Biochemist: The target is holo-[acyl-carrier-protein] synthase from Bacillota, and the binder is a 92-residue minibinder.
Target sequence: MYKIGVDMTTVSRIEKSSEKPNFLAHVFTQRELDAFYHRDKPKFASLAANFAAKEAFSKALGTGIRAFGFNDVEILRDELGAPYFNFYGKAAEIVSLGGYSAQVSLSHEGDTAIAMVLLEKTKNIINL
Starting binder sequence: GEREARRLAREIKEEIEELLEDPDVTPEEIADVLDELVDTAEEIAALSGDPAARAIFGDAEFLSAYHEINAGDEDPEEILEYARELAEKLAQ

The predicted pose of the binder on its target:
Amino acid sequence: MYKIGVDMTTVSRIEKSSEKPNFLAHVFTQRELDAFYHRDKPKFASLAANFAAKEAFSKALGTGIRAFGFNDVEILRDELGAPYFNFYGKAAEIVSLGGYSAQVSLSHEGDTAIAMVLLEKTKNIINL
Amino acid sequence: GEREARRLAREIKEEIEELLEDPDVTPEEIADVLDELVDTAEEIAALSGDPAARAIFGDAEFLSAYHEINAGDEDPEEILEYARELAEKLAQ
């Protein structure tokens, strides 16, 4: 069984929101912030793509914004630059209990970032 | 003082309840009430020193930013219901 979520986020809106105290810490893990800073400036296109991925994940699950903290969903890049998820807290519980594996693809152009998330129930299929 | 700030939180909750019943609520009206909620939560957290009030302030800041990012593409009821919950907790 598969579930799909897609989301688009405006990079300049993420940049504006980052001026509010605690916004970055409420949305992103410390590892995301460390990975996507260069010379004391956030890489806002990358952060916006990660934000879109968190929203796409929420849409794929159908849970709404209260089910988990956005910093419970972490998107990093591997050595080839491909995005991948780590989950913590309530997001980890949902993924574990649901038996989901999650895949993500990101893109951005201009002021727009897009993410697509695919959830697959592999544990239930495998264990049946 | 803190008592007056918590009374303001009760008034904000009532304003949110009115917006929830308004089929023509605008993103600007939502932003305005969220700004009031953030300011009131910050004041209560500062005056009380209560970790619970500080957590509510953080949640209010997140909700305000979330609305700013997603204005026009969100479910206003979902935003306002969460805001109502935060205001209710602040008023207690």
Every verdict here, like every contact, is a structure prediction model's reading of the interface, and none comes from a laboratory measurement. The first round makes one change, E81I, on the binder's helix 4. It swaps a charged side chain for a greasy one. How does it score?

Structural biologist: By the score, E81I is level with the working design, so it is not carried forward. The binder's E81 only grazes the target's R66, and I81 does the same. Losing a negative charge near an arginine might be expected to cost something, but with so little contact on either side of the change, there was probably little to lose.

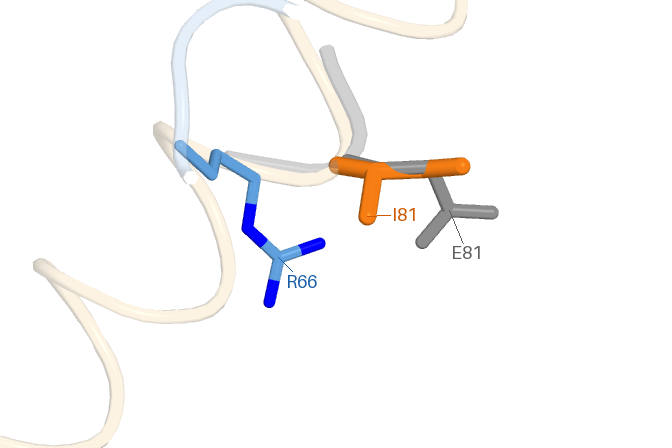
Close-up of the change E81I, with the old side chain in gray, the new one in orange and the target's R66 in blue. Each close-up shows one of several predicted models, with close polar atoms joined by dashes; the text goes by what most predictions agree on, which may be fewer bonds.

Biochemist: The next round moves to helix 3 of the binder, with F57V. An aromatic ring becomes a small branched side chain. What is the verdict?

Structural biologist: F57V is predicted to leave binding about where it was, and the working design stays as it is. F57 has only a marginal contact with the target's N22, and V57 has no lasting contact at all. The likely reason is that the phenylalanine was contributing little, so trimming it costs little.

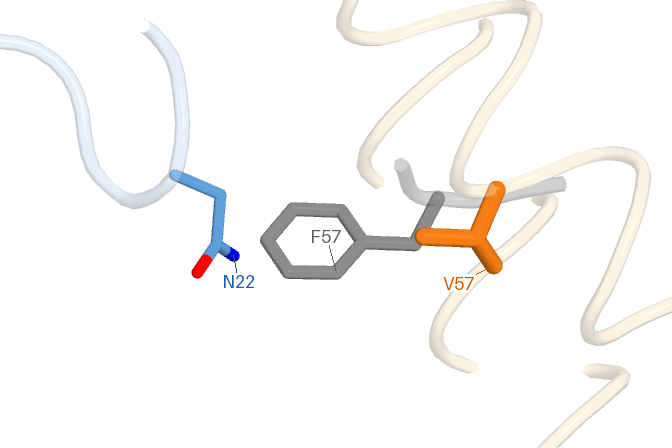
Close-up of the change F57V, shown with the target's N22.

Biochemist: Position 57 changes again, this time to methionine, together with a change on helix 4: F57M and E78D. The second keeps the negative charge but shortens the side chain. Where does the pair land?

Structural biologist: The pair is neither superior nor inferior by the score, and neither change is kept. M57 makes no steady contact, much like V57. At position 78, the glutamate's side chain hydrogen-bonds to the backbone of the target's I65 and rests against that residue, while D78 just brushes it. The shorter acid probably reaches less well. The score does not register that loss, though with two changes at once, one could be masking the other.

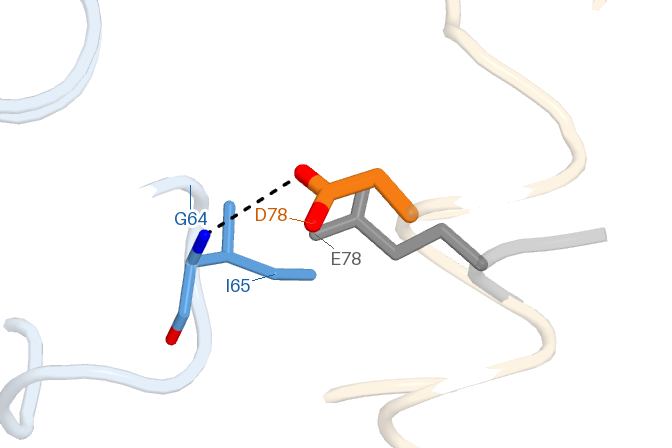
Close-up of the change E78D, shown with the target's G64 and I65.

Biochemist: Now E61W, on helix 3. A charged side chain gives way to the largest aromatic one. What happens?

Structural biologist: E61W is inferior by the score, and the working design keeps its glutamate. E61 sits against the target's P21 and hydrogen-bonds to N22. The model does not place the tryptophan variant reliably, so no replacement contacts can be read. One inference is that a bulky, mostly nonpolar side chain cannot stand in for the polar partner N22 has in E61.

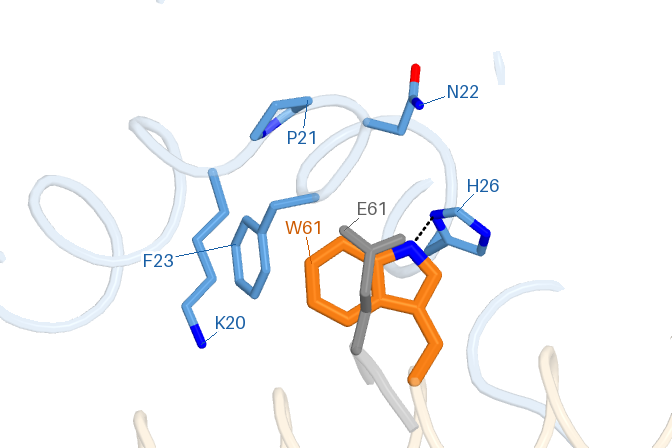
Close-up of the change E61W, shown with the target's K20, P21, N22, F23 and H26.

Biochemist: The following round has two changes on helix 3, D59N and E68H. Both take away a negative charge. How do they do together?

Structural biologist: Together they are predicted to weaken binding, and both are dropped. D59 has only a slight contact with the target's H26, whereas E68 forms salt bridges with K16 and K20. The variant's interface is not predicted with confidence. Removing the acid that faces two lysines is a plausible cause, but the round cannot separate E68H from D59N.

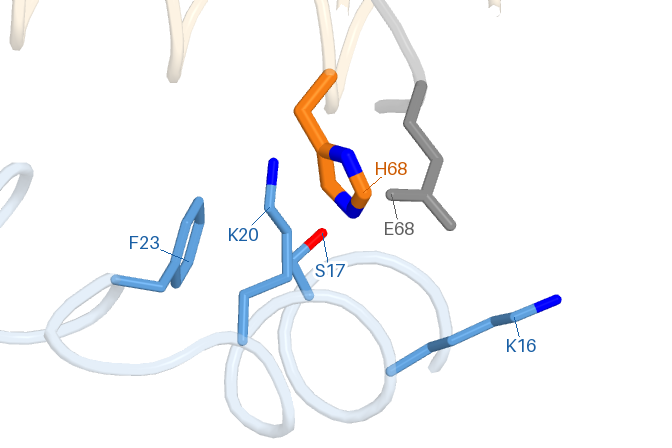
Close-up of the change E68H, shown with the target's K16, S17, K20 and F23.

Biochemist: Next come A65R on helix 3 and E85Q on helix 4. One puts a long, positively charged side chain where there was a methyl group; the other neutralizes an acid. What does the score say?

Structural biologist: This pair is far inferior by the score, and neither change goes forward. A65 nestles against the target's F23, and E85 has a salt bridge with R66. Neither new side chain has a dependable position in the prediction. Arginine is much larger than alanine and would bring positive charge close to K20, which may be the trouble, but the effect of E85Q is not isolated here.

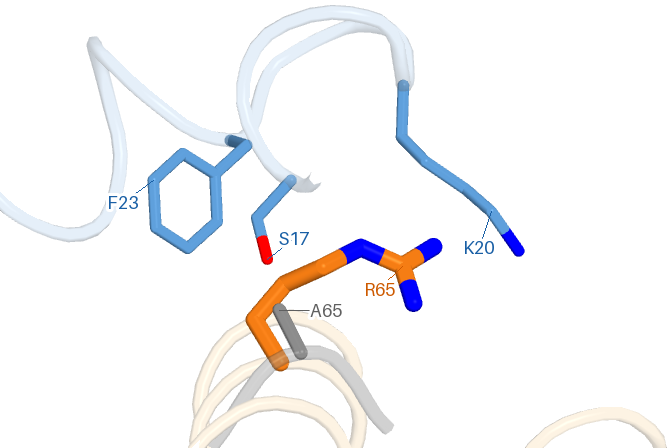
Close-up of the change A65R, shown with the target's S17, K20 and F23.

Biochemist: Two hydrophobic positions on helix 3 change next: F62W and I69Y. Both new side chains are larger aromatics. Does the interface accept them?

Structural biologist: The double change is predicted to weaken binding by a large margin, so F62 and I69 both stay. F62 lies against the target's H26, V27 and F70. I69 fits among I14, S17, F23 and F51, and its backbone hydrogen-bonds to R13. With the new pair, the model loses a trustworthy interface. Extra bulk in places already filled is a reasonable suspect, though which of the two matters more cannot be told.

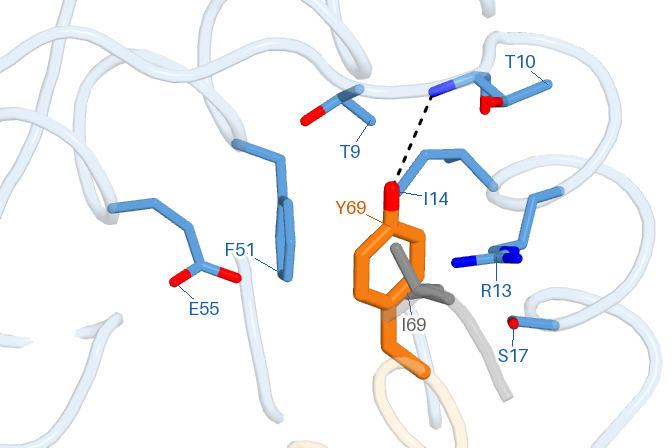
Close-up of the change I69Y, shown with target residues including R13, I14, S17, F51 and E55.

Biochemist: Position 57 comes back with F57W, a larger aromatic than the original. How does this one compare?

Structural biologist: F57W is superior by the score, and W57 becomes part of the working design. Where F57 merely touched the target's N22, W57 lies against P21. Nearby, the binder's A65 gains a contact with K20, while S64 gives up its hydrogen bond to that same lysine. The broad aromatic surface of tryptophan suits a proline, which probably explains the gain; valine and methionine found no such partner.

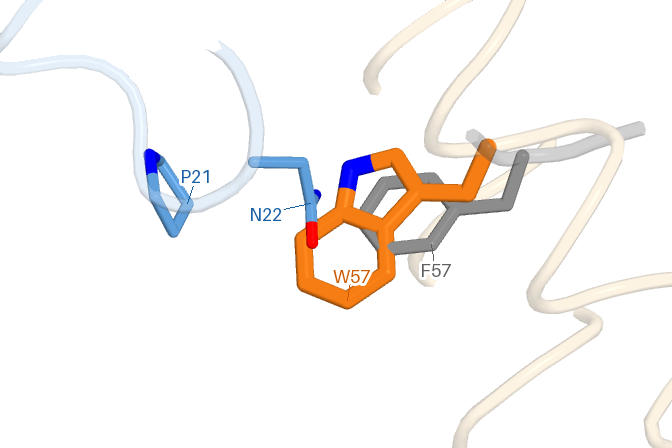
Close-up of the change F57W, shown with the target's P21 and N22.

Biochemist: With W57 in place, the next round is E85Y on helix 4. An acid is replaced by an aromatic. What becomes of it?

Structural biologist: By the score there is little to choose between E85Y and the working design, which therefore keeps E85. The salt bridge to the target's R66 disappears, but Y85 lies against the same arginine. An aromatic ring can pack well on an arginine side chain, so one kind of contact may be making up for the other.

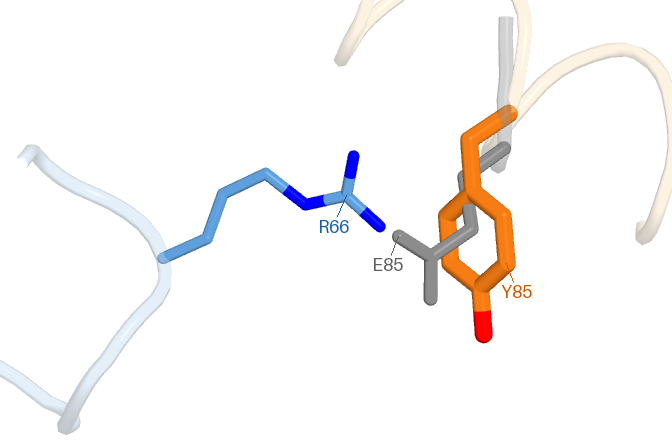
Close-up of the change E85Y, shown with the target's R66.

Biochemist: Then S64R on helix 3 is combined with Y82F on helix 4. The first adds a positive charge; the second removes only a hydroxyl. What is the result?

Structural biologist: The combination is far inferior by the score, and both changes are discarded. F82 keeps the tyrosine's contacts with the target's I65 and R66. S64 barely reached K20, and R64 settles on nothing. Around it, the binder's D59 loses a hydrogen bond to H26, and E61 loses its contacts with P21 and the backbone of N22. Arginine's positive charge near K20 could be disruptive, but that remains a guess, since the changes came together.

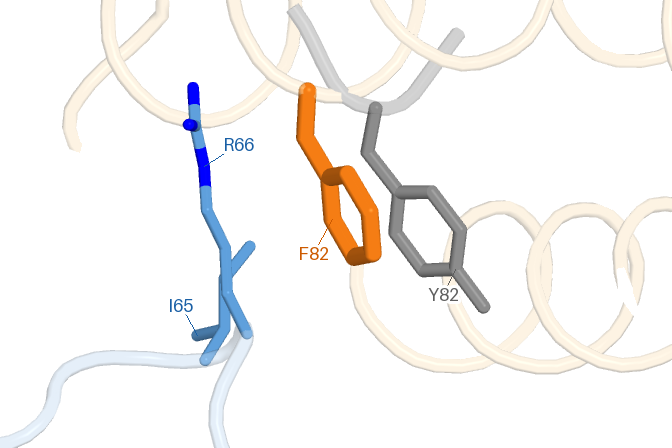
Close-up of the change Y82F, shown with the target's I65 and R66.

Biochemist: F62M comes by itself on helix 3. It trades an aromatic ring for a flexible, still hydrophobic chain. Is that an acceptable substitute?

Structural biologist: No: F62M is predicted to weaken binding greatly, and F62 remains. The phenylalanine touches the target's H26, V27 and F70, while M62 holds on to F70 alone. The binder's D59 and E61 also lose hydrogen bonds to H26 and to the backbone of N22. A new salt bridge between the binder's D35 and K20 does not rescue the score. Being hydrophobic is apparently not enough here; the flat ring seems to matter.

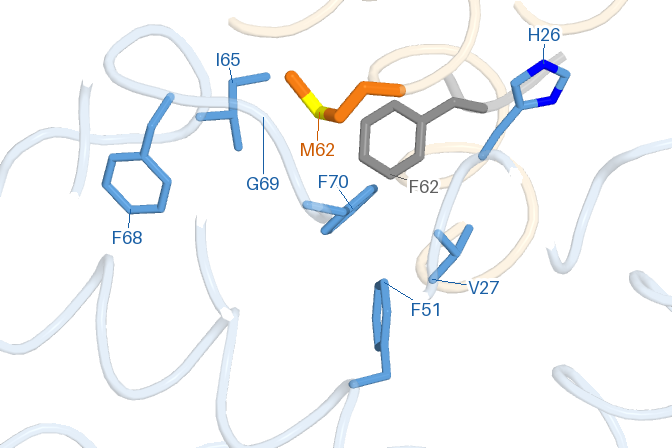
Close-up of the change F62M, shown with target residues including H26, V27 and F70.

Biochemist: The next round pairs E61A on helix 3 with Y82W on helix 4. One side chain is cut back to a methyl group, and the other becomes a bigger aromatic. How do they fare?

Structural biologist: They are inferior by the score, and the working design is unchanged. E61 packs against the target's P21 and N22 and hydrogen-bonds to N22, including its backbone. A61 has only a contact with H26. W82, in contrast, keeps the tyrosine's contacts with I65 and R66. The loss of polar contacts at 61 is the likelier cause, though the round does not prove it.

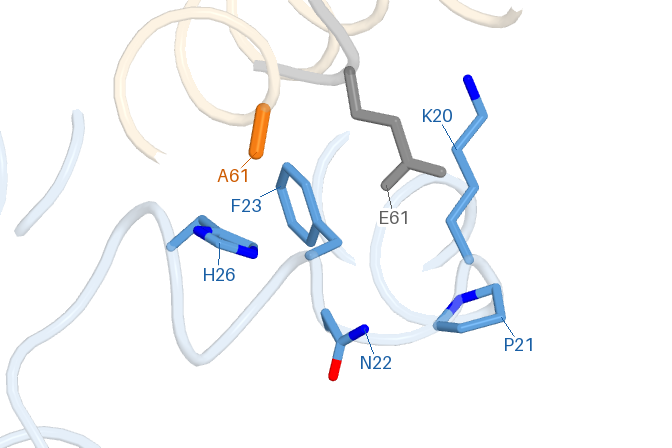
Close-up of the change E61A, shown with the target's K20, P21, N22, F23 and H26.

Biochemist: Now Y66I on helix 3 goes with I79R on helix 4. A polar aromatic becomes aliphatic, and an aliphatic becomes charged. What is the outcome?

Structural biologist: By the score this pair falls far below the working design, and neither change is adopted. Y66 hydrogen-bonds to the target's E55 and packs against E55 and I65. I66 turns to F51 instead and, having no polar group in its side chain, cannot replace that hydrogen bond. Position 79 scarcely meets I65 before or after. The contacts point toward Y66I, but I79R could also contribute.

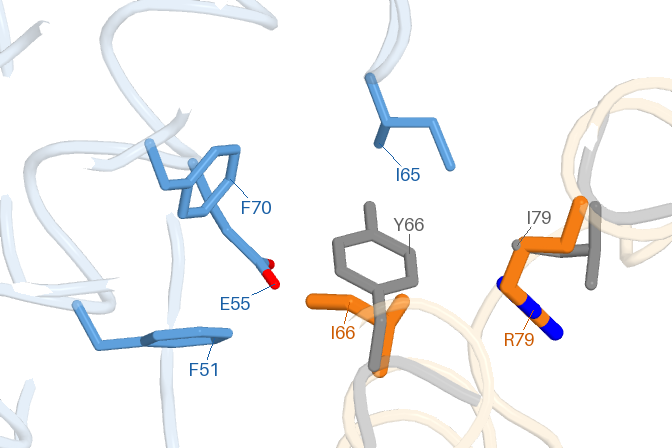
Close-up of the changes Y66I and I79R, shown with the target's F51, E55, I65 and F70.

Biochemist: Position 65 on helix 3 returns with A65I, this time alone and with an uncharged side chain. What does the prediction give?

Structural biologist: A65I is far inferior by the score, so the alanine stays. A65 fits against the target's K20 and F23, and the isoleucine variant has no reliably predicted placement. Since isoleucine is hydrophobic and uncharged, charge cannot be the whole story at this position. Size is the simpler explanation: there seems to be room for little more than a methyl group.

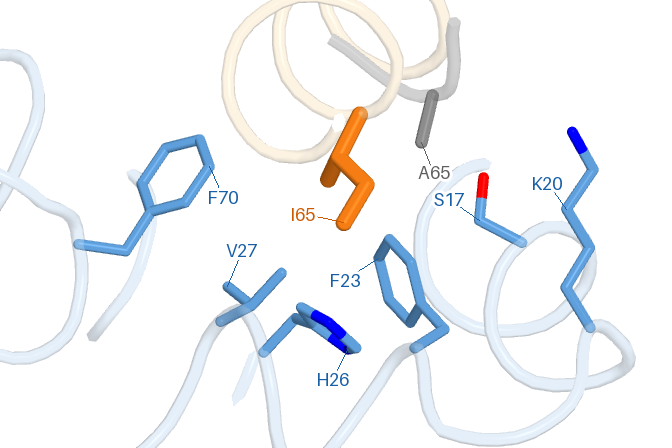
Close-up of the change A65I, shown with target residues including S17, K20, F23 and H26.

Biochemist: D59Q is next, on helix 3. The side chain becomes longer and loses its charge. Does it hold up?

Structural biologist: D59Q is predicted to weaken binding, and D59 is retained. In the working design, D59 hydrogen-bonds to the target's H26; Q59 scarcely reaches it, and the binder's F62 lets go of H26 as well. E68 picks up a salt bridge with K16, yet the score still drops. The longer, neutral side chain appears to be a poorer match for this histidine.

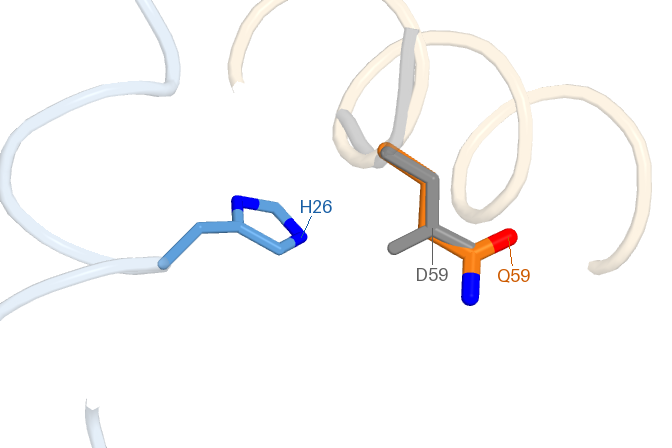
Close-up of the change D59Q, shown with the target's H26.

Biochemist: Position 59 changes once more, now with its charge kept, alongside a second change at 61: D59E and E61S. Where does that leave the design?

Structural biologist: It is inferior by the score, and neither change is taken up. E59 has only a faint contact with the target's H26, so restoring the charge does not restore the hydrogen bond; the extra length may be the problem. S61 loses the hydrogen bonds to N22 and hardly meets P21, probably because it is too short. Both sites lose contacts, so the blame cannot be divided.

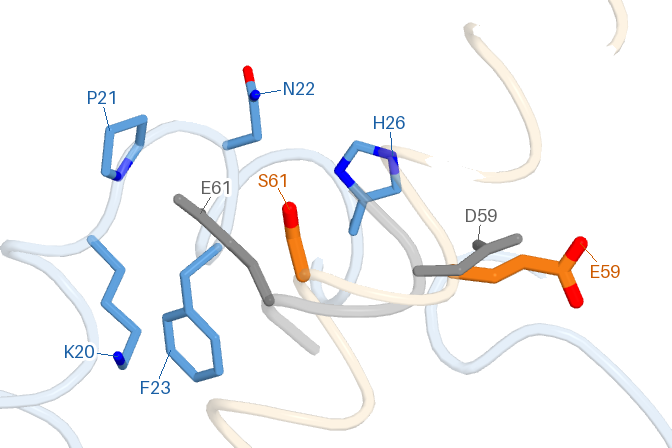
Close-up of the changes D59E and E61S, shown with the target's K20, P21, N22, F23 and H26.

Biochemist: The next round changes two neighbors, N70Y at the end of helix 3 and A71L in the loop after it. Both side chains grow. What is the verdict?

Structural biologist: The pair is superior by the score, and both changes enter the working design. N70 has a hydrogen bond to the target's E55. Y70 gives that up for one to D7, and it packs against D7, F51 and E55. L71 only skims R13, where A71 had no steady contact. A tyrosine offers both a ring and a polar group, which fits this mixed surface. Most of the new contact is at 70, but no round tests either change alone.

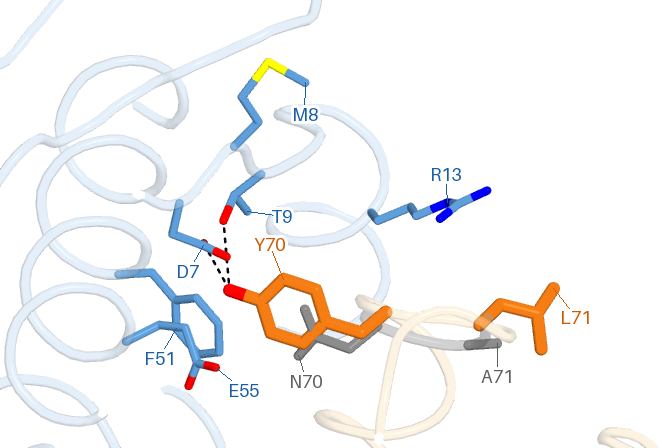
Close-up of the changes N70Y and A71L, shown with target residues including D7, R13, F51 and E55.

Biochemist: That was the last round. Which design is the best overall?

Structural biologist: It is the working design as it now stands, with F57W, N70Y and A71L. By the score it is far superior to the start, and its interface is predicted with confidence.
Final binder sequence: GEREARRLAREIKEEIEELLEDPDVTPEEIADVLDELVDTAEEIAALSGDPAARAIWGDAEFLSAYHEIYLGDEDPEEILEYARELAEKLAQ

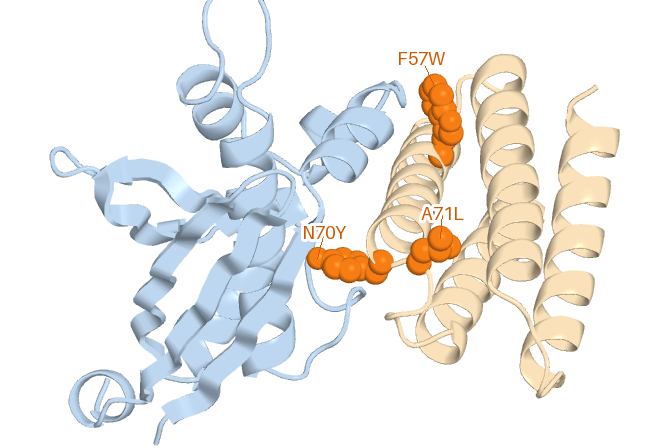
The whole final complex, with the target in pale blue, the binder in pale orange and the side chains that differ from the start as orange spheres.

Biochemist: What, then, does this target want from a binder?

Structural biologist: The predictions favor a helix 3 that carries most of the interface, with helix 4 in support. At 57 they favor tryptophan, against the target's P21; smaller hydrophobics there gain nothing. At 59 they favor aspartate, short and acidic, for H26. At 61 glutamate looks best, since tryptophan, alanine and serine all score lower, the last two alongside other changes.

The hydrophobic core calls for close fit. Phenylalanine is favored at 62, where methionine alone does great harm, and alanine at 65, where isoleucine alone does the same. Isoleucine at 69 and tyrosine at 66 also look worth keeping, but their replacements were only tested in pairs. The same caution applies to glutamate at 68, which faces the target's lysines, and to tyrosine at 70, which arrived with L71.

Helix 4 seems more forgiving. E81I and E85Y change little, and position 82 keeps its contacts as any of three aromatics, although F82 and W82 appeared only in lower-scoring pairs. What the predictions advise against is bulk at 65, lost polar contacts around N22 and H26, and, more tentatively, added positive charge near K20.